# Designing a minibinder for a Clostridium response regulator

The target is a LytR/AlgR family response regulator from Clostridium, possibly a single domain of it.

Target sequence: MKILIEESPDNDDAELIIKCKSVNDEIQRIIDFIKLSDEKIIGFLNGDSYVVDPIKILYFESVDKKTFMYTEDKVYEISLRLYELEKKMSKYDFFRSSKSTIINISRIKKLSHKFNGKLEATLDNNEKILISRQYVSVIKEILGF

Starting binder: QTARERLRLLLRQVRRFIRRLLEEGKGSDKQLRKLLRLASSIQDALDDDEEGNVSEEEYQEFIEEFDAVVEEIQQ

Predicted complex (target, then binder):
Amino acid sequence: MKILIEESPDNDDAELIIKCKSVNDEIQRIIDFIKLSDEKIIGFLNGDSYVVDPIKILYFESVDKKTFMYTEDKVYEISLRLYELEKKMSKYDFFRSSKSTIINISRIKKLSHKFNGKLEATLDNNEKILISRQYVSVIKEILGF
Amino acid sequence: QTARERLRLLLRQVRRFIRRLLEEGKGSDKQLRKLLRLASSIQDALDDDEEGNVSEEEYQEFIEEFDAVVEEIQQ
Repeated sequence: MKILIEESPDNDDAELIIKCKSVNDEIQRIIDFIKLSDEKIIGFLNGDSYVVDPIKILYFESVDKKTFMYTEDKVYEISLRLYELEKKMSKYDFFRSSKSTIINISRIKKLSHKFNGKLEATLDNNEKILISRQYVSVIKEILGF
Repeated sequence: QTARERLRLLLRQVRRFIRRLLEEGKGSDKQLRKLLRLASSIQDALDDDEEGNVSEEEYQEFIEEFDAVVEEIQQ
């Protein structure tokens, strides 16, 4: 396998181009590794580390200077701050809903108007998260309202 | 004392209770999730740009939620 690397100040993002006759198991494993490395979030629970698939994440919250990651049935502590998560997860539909919360838009089943110009997101597990007033215009733009 | 000032005091109480639970290893994952969500919701209410956004009704809903979880854990 030949590897060609082209560095330039004009390259804002890295590109991986695989030229092959067909995608075999070896090539597929390389693709899967790149996806896992770019997408993995490490959650800490009870002294153990877990690799969590972003599709399973409902939301992140900052509480008392710690960051928590919520799946349907577990809460993990993570080492990333919300602003780092926004950048790392930019390929996914995660949205900053307040100073303290990032929600997974793909897990929203319903948006409702609430008092004081806020929105309420009902997630597909029926949890409800308020979207702070200053972020309401942003989610409306994202969703095309 | 305003609803906003009472809400700040409540947030301190919620955070202190969460720290105690984590130190003592008490509370279920579901109960901890409720408390973390409550603390985040209170903080967001306090961070709202509009002066006077915290209503007495909103404060009472937060404190009722806190009291319910505390009672559940202490049983």

All structures and binding changes here are computed predictions, not measurements.

Mutant 1. The starting binder has no reliable placement on the target, so its D47 (second helix) and E50 (loop) have no known partners. With D47→E and E50→N, would it lose grip? Prediction: No, its grip stays about the same. E47 rests against target K99 and N50 grazes target R133, apparently to little benefit. The starting design remains the running best.

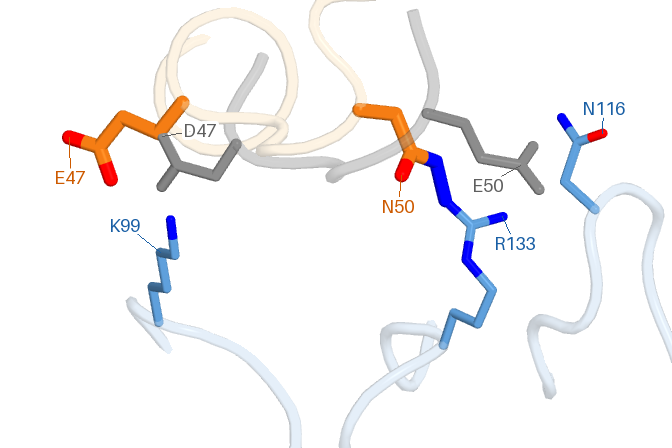
D47→E and E50→N near target K99, N116 and R133, with old side chains gray, new ones orange and target residues blue. Only one of the repeated predictions is pictured each time, with dashes for its possible hydrogen bonds; the description keeps to bonds found in a majority of the models.

Mutant 2. E50→K and N53→D alter two binder loop residues without established contacts. Does this mutant gain or lose affinity? Prediction: Neither; affinity is essentially unchanged. Rearranging the loop's charges leaves the binder's placement uncertain, and both mutations are dropped.

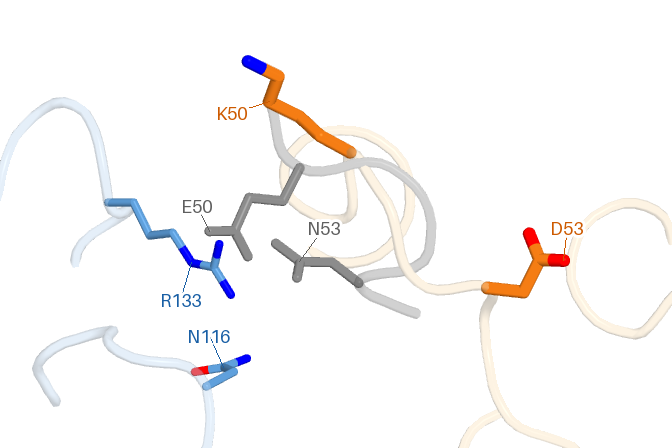
E50→K and N53→D, with target N116 and R133.

Mutant 3. G27→A lies in the binder's loop before the second helix, and D29→N early in that helix; neither original residue has a known partner. Does this mutant bind more tightly than the running best? Prediction: Yes, more tightly. The binder now has a defined placement, with N29 lying against target K74 and hydrogen bonding to the backbone of target V75. A27 makes no lasting contact. The amide may suit the target's backbone and alanine may stiffen the loop, but their contributions cannot be separated. This becomes the running best.

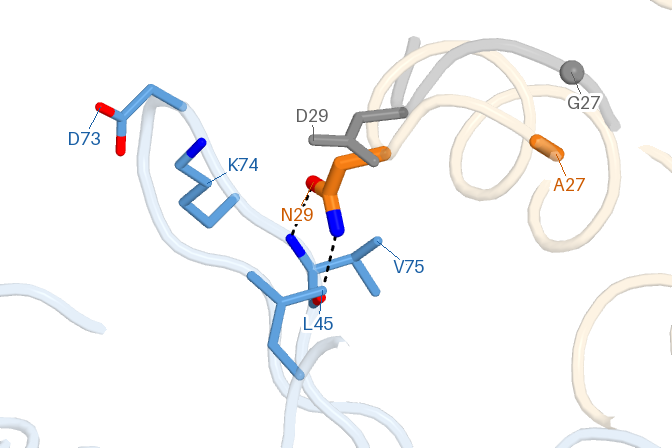
G27→A and D29→N, with target L45, D73, K74 and V75.

Mutant 4. Binder L32, in the second helix, leans on target V75. Would you expect L32→I to help engagement? Prediction: No, it should hinder engagement severely. The binder's placement becomes uncertain. Isoleucine is just as hydrophobic, but it branches closer to the backbone, which probably suits the helix or this tight spot less well. L32 stays.

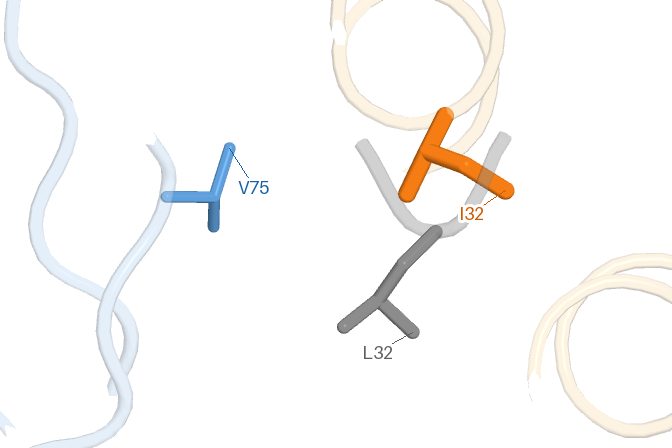
L32→I beside target V75.

Mutant 5. Binder R19, in the first helix, forms a salt bridge with target D64. Would R19→K loosen the grip? Prediction: Yes, the grip loosens. No dependable complex emerges. Lysine keeps the charge, so arginine's longer reach and extra hydrogen-bond donors may be what matters. R19 stays.

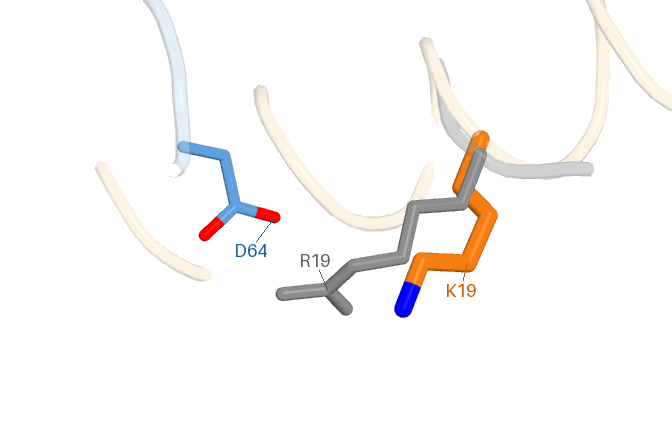
R19→K beside target D64.

Mutant 6. Binder N29 touches target K74 and V75, while E50 forms a salt bridge with target R133. Do N29→T and E50→P gain or lose affinity? Prediction: They lose affinity. The binder no longer settles convincingly. Threonine may be too short for the hydrogen bond to V75, but proline also removes a charge, so the cause is unresolved. Neither is kept.

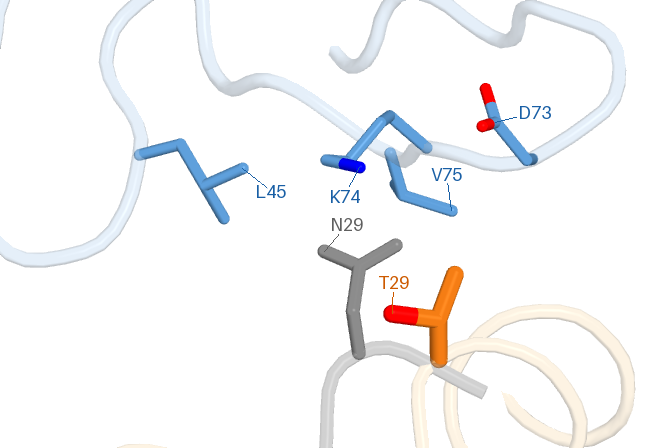
N29→T, with target L45, D73, K74 and V75.

Mutant 7. In the binder's second helix, R37 lies against target Y59 and Y70, pairs with E61 and hydrogen bonds to the K128 backbone. Further along, binder D48 pairs with target K118. Does the R37→M, D48→E mutant bind more tightly than the running best? Prediction: No, far less tightly. Its position on the target is unclear. Methionine cannot supply arginine's charge, and the longer glutamate may misplace its carboxylate; either could be responsible. Both are discarded.

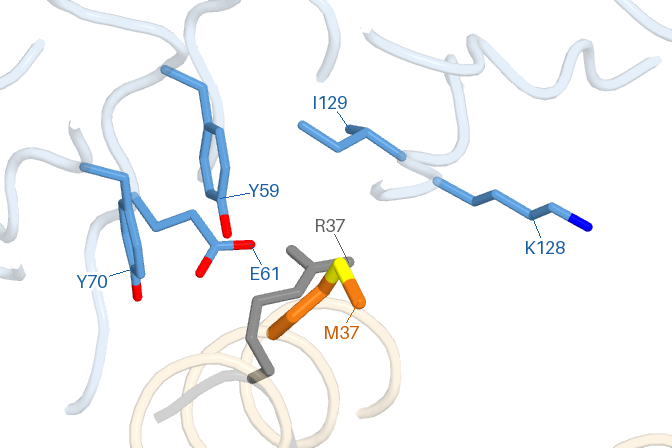
R37→M, with target Y59, E61, Y70, K128 and I129.

Mutant 8. Binder E50 still pairs with target R133. Would you expect E50→K alone to help engagement? Prediction: No, it should hinder engagement. The placement becomes unreliable, plausibly because a positive side chain now faces a positive arginine. Mutant 2 may have hidden this cost because its parent had no settled interface to disturb. The running best stands.

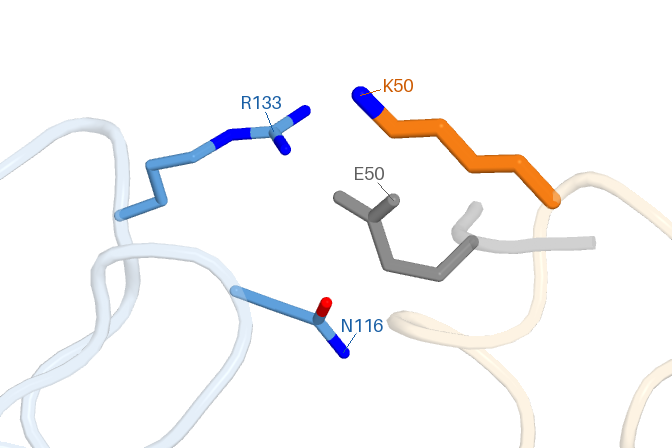
E50→K laid onto the earlier design's pose, with target N116 and R133.

Mutant 9. Binder N29 hydrogen bonds to the target's V75 backbone, and D48 pairs with target K118. Would N29→M with D48→E loosen the grip? Prediction: Yes, greatly. No trustworthy arrangement remains. Methionine lacks the amide's hydrogen bonding, although D48→E, shared with mutant 7, is also a suspect. Neither is carried forward.

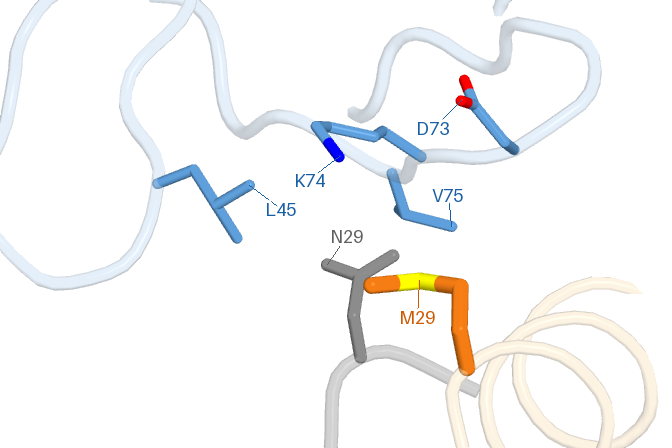
N29→M, with target L45, D73, K74 and V75.

Mutant 10. Binder R33, in the second helix, rests on target Y70 and V75, pairs with E127 and hydrogen bonds to the T71 backbone. Binder E50 pairs with target R133. Do R33→K and E50→P gain or lose affinity? Prediction: They gain affinity. K33 keeps the packing and salt bridge without the hydrogen bond, while P50 has no persistent partner. These contacts do not explain the gain, though proline might steady the loop. The salt bridge from position 50 is evidently dispensable here, and N29→T becomes the likelier problem in mutant 6. This is the new running best.

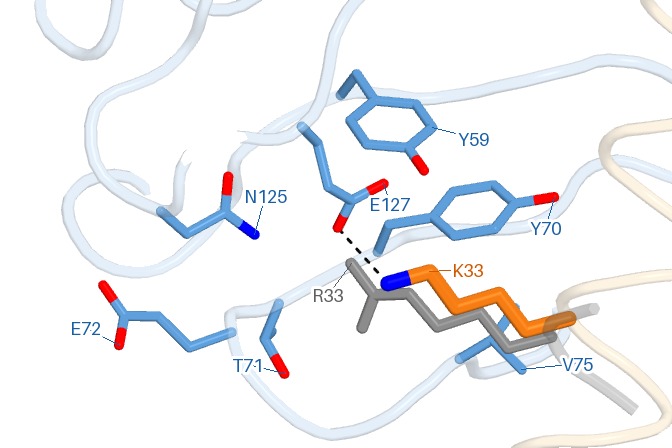
R33→K, with target residues including Y70, T71, V75 and E127.

Mutant 11. Binder R37 lies against target Y59 and Y70 and pairs with E61. Does the R37→F mutant bind more tightly than the running best? Prediction: No, far less tightly. The binder loses its defined placement. A ring might seem suited to two tyrosines, but it is rigid and leaves E61 without a positive partner, a lack that methionine shares. R37 stays.

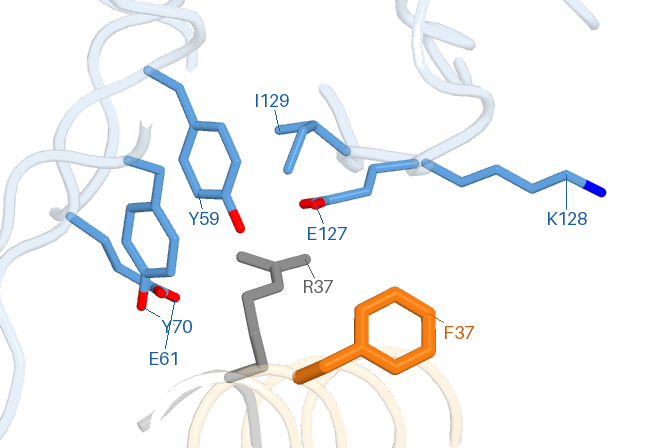
R37→F, with target residues including Y59, E61 and Y70.

Mutant 12. Binder N29 contacts target K74 and V75, while A39, in the same helix, only brushes target V63. Would you expect N29→A and A39→Q to help engagement? Prediction: No, they should hinder it severely. The complex is poorly defined. Alanine gives up the amide, and glutamine may crowd V63, so the blame cannot be assigned. Both are dropped.

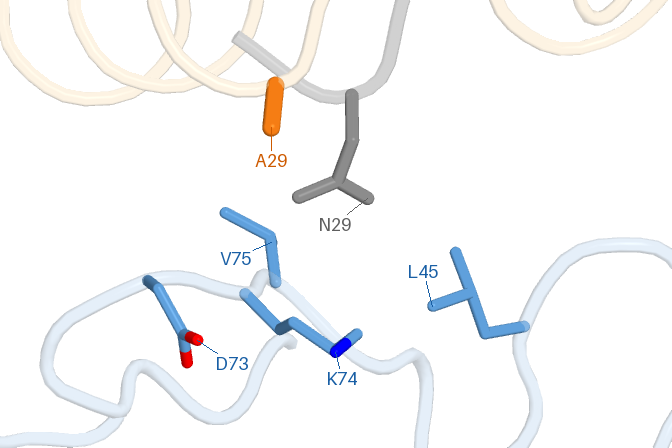
N29→A, with target L45, D73, K74 and V75.

Mutant 13. Binder L36, in the second helix, nestles against target V63, F68 and V75. Binder D48 pairs with target K118, touches S132 and hydrogen bonds through its backbone to R133. Would L36→V with D48→N loosen the grip? Prediction: Yes, greatly. No convincing placement survives. Valine probably underfills the hydrophobic patch and asparagine cannot form a salt bridge, but neither effect is isolated. The running best is unchanged.

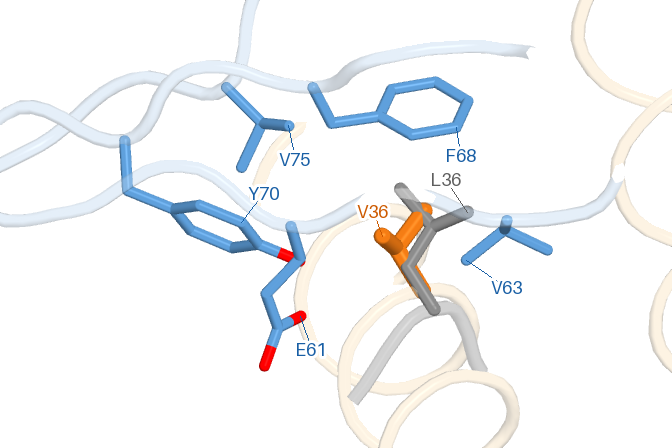
L36→V, with target E61, V63, F68, Y70 and V75.

Mutant 14. In the binder's first helix, R12 has no regular target contact and R15 rests against target D64. Do R12→D and R15→H gain or lose affinity? Prediction: They gain affinity. H15 still touches D64, and D12 has no steady partner, so the contacts offer no explanation. Reduced repulsion along this arginine-rich helix is one possibility. Both mutations join the running best.

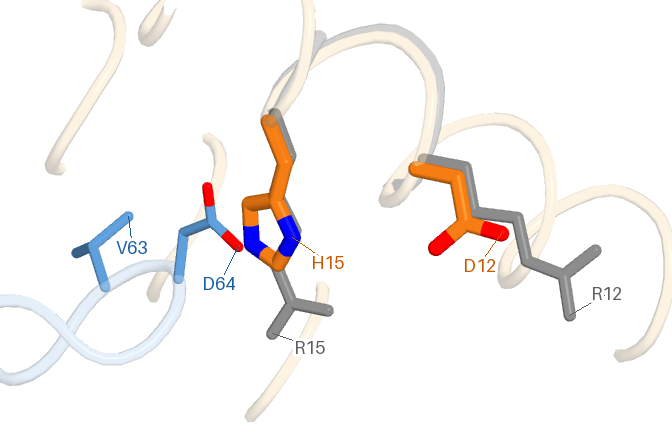
R12→D and R15→H, with target V63 and D64.

Mutant 15. Binder D44, in the second helix, just grazes target S98 and S100. Does the D44→F mutant bind more tightly than the running best? Prediction: Yes, more tightly. F44 packs against target S98, K118, L130, I131 and S132. Binder D48 also picks up contact with target S132, a salt bridge with R133 and a hydrogen bond to its backbone. The ring probably covers a partly hydrophobic surface that a small acid could not use, helping seat this end of the helix. F44 is carried forward.

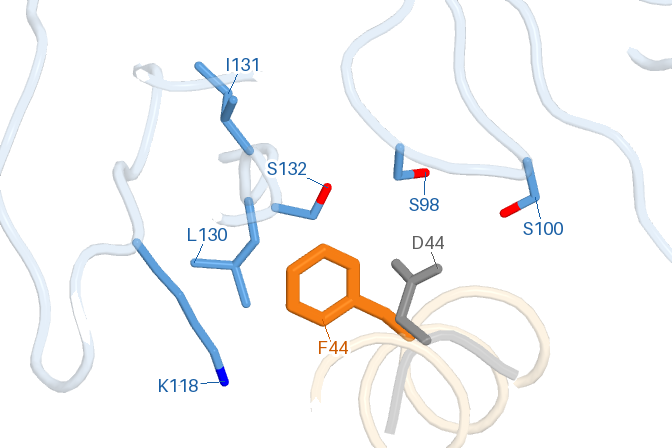
D44→F, with target S98, S100, K118, L130, I131 and S132.

Mutant 16. Binder loop residue S28 has no lasting contact, while K33 rests on target Y70 and V75 and pairs with E127. Would you expect S28→D and K33→R to help engagement? Prediction: No, engagement seems largely unaffected. R33 keeps those contacts and adds hydrogen bonds to the target's T71 and K74 backbones, while binder R37 gains one to the K128 backbone. D28 finds no partner. Extra hydrogen bonds need not pay, perhaps because they replace bonds to water. Neither mutation is kept.

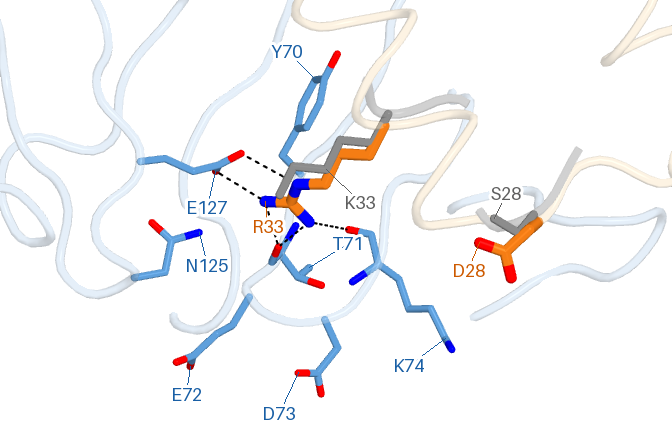
S28→D and K33→R, with target residues including Y70, T71, K74 and E127.

Mutant 17. Binder G25, in the loop between the first two helices, has no consistent partner, and K33 contacts target Y70, V75 and E127. Would G25→K with K33→R loosen the grip? Prediction: No, it stays about the same. K25 skims target N46 and G47. R33 and R37 make the same backbone hydrogen bonds as in mutant 16, though R33 leaves V75. Either positive residue seems to serve at position 33, and the running best stands.

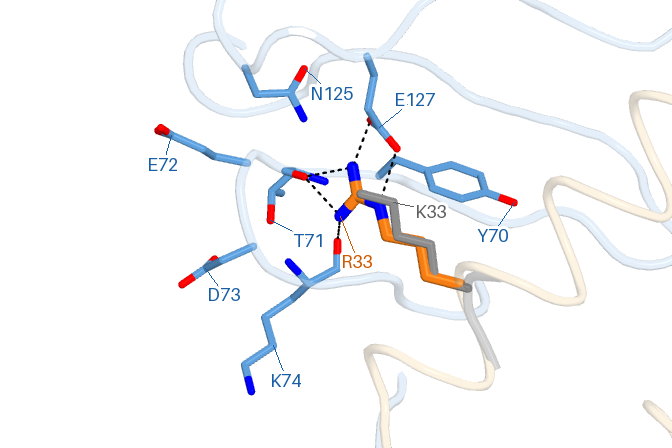
K33→R, with target residues including Y70, T71, K74 and E127.

The best design overall is mutant 15, carrying R12→D, R15→H, G27→A, D29→N, R33→K, D44→F and E50→P. It is predicted to bind far better than the start, with a well-defined interface.

Final binder: QTARERLRLLLDQVHRFIRRLLEEGKASNKQLKKLLRLASSIQFALDDDPEGNVSEEEYQEFIEEFDAVVEEIQQ

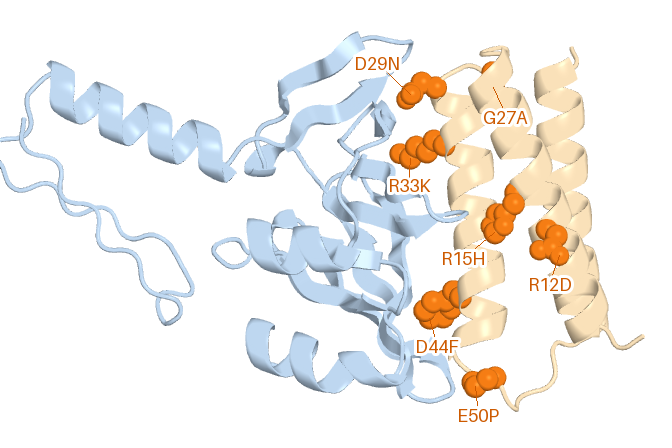
The final complex, with the target pale blue, the binder pale orange and side chains that differ from the start as orange spheres.

What does this target want? The predictions favor an interface carried mainly by the binder's second helix. Single mutations support leucine at 32, arginine at 37 facing target E61 between Y59 and Y70, and a large hydrophobic ring at 44 against target L130 and I131. They also support arginine at 19, in the first helix, opposite target D64.

Contacts and paired mutations give weaker support to asparagine at 29 for the target's V75 backbone, lysine or arginine at 33 for target E127, leucine at 36 for target V63, F68 and V75, and aspartate at 48 for target K118 and R133. Binder H15, L22, S40 and D47 complete the interface, meeting target D64, K66, E61 and K99 respectively.

The predictions argue against removing the charge at binder position 37, placing lysine at 50 near target R133, and assuming that similar side chains are interchangeable, as L32→I and R19→K illustrate.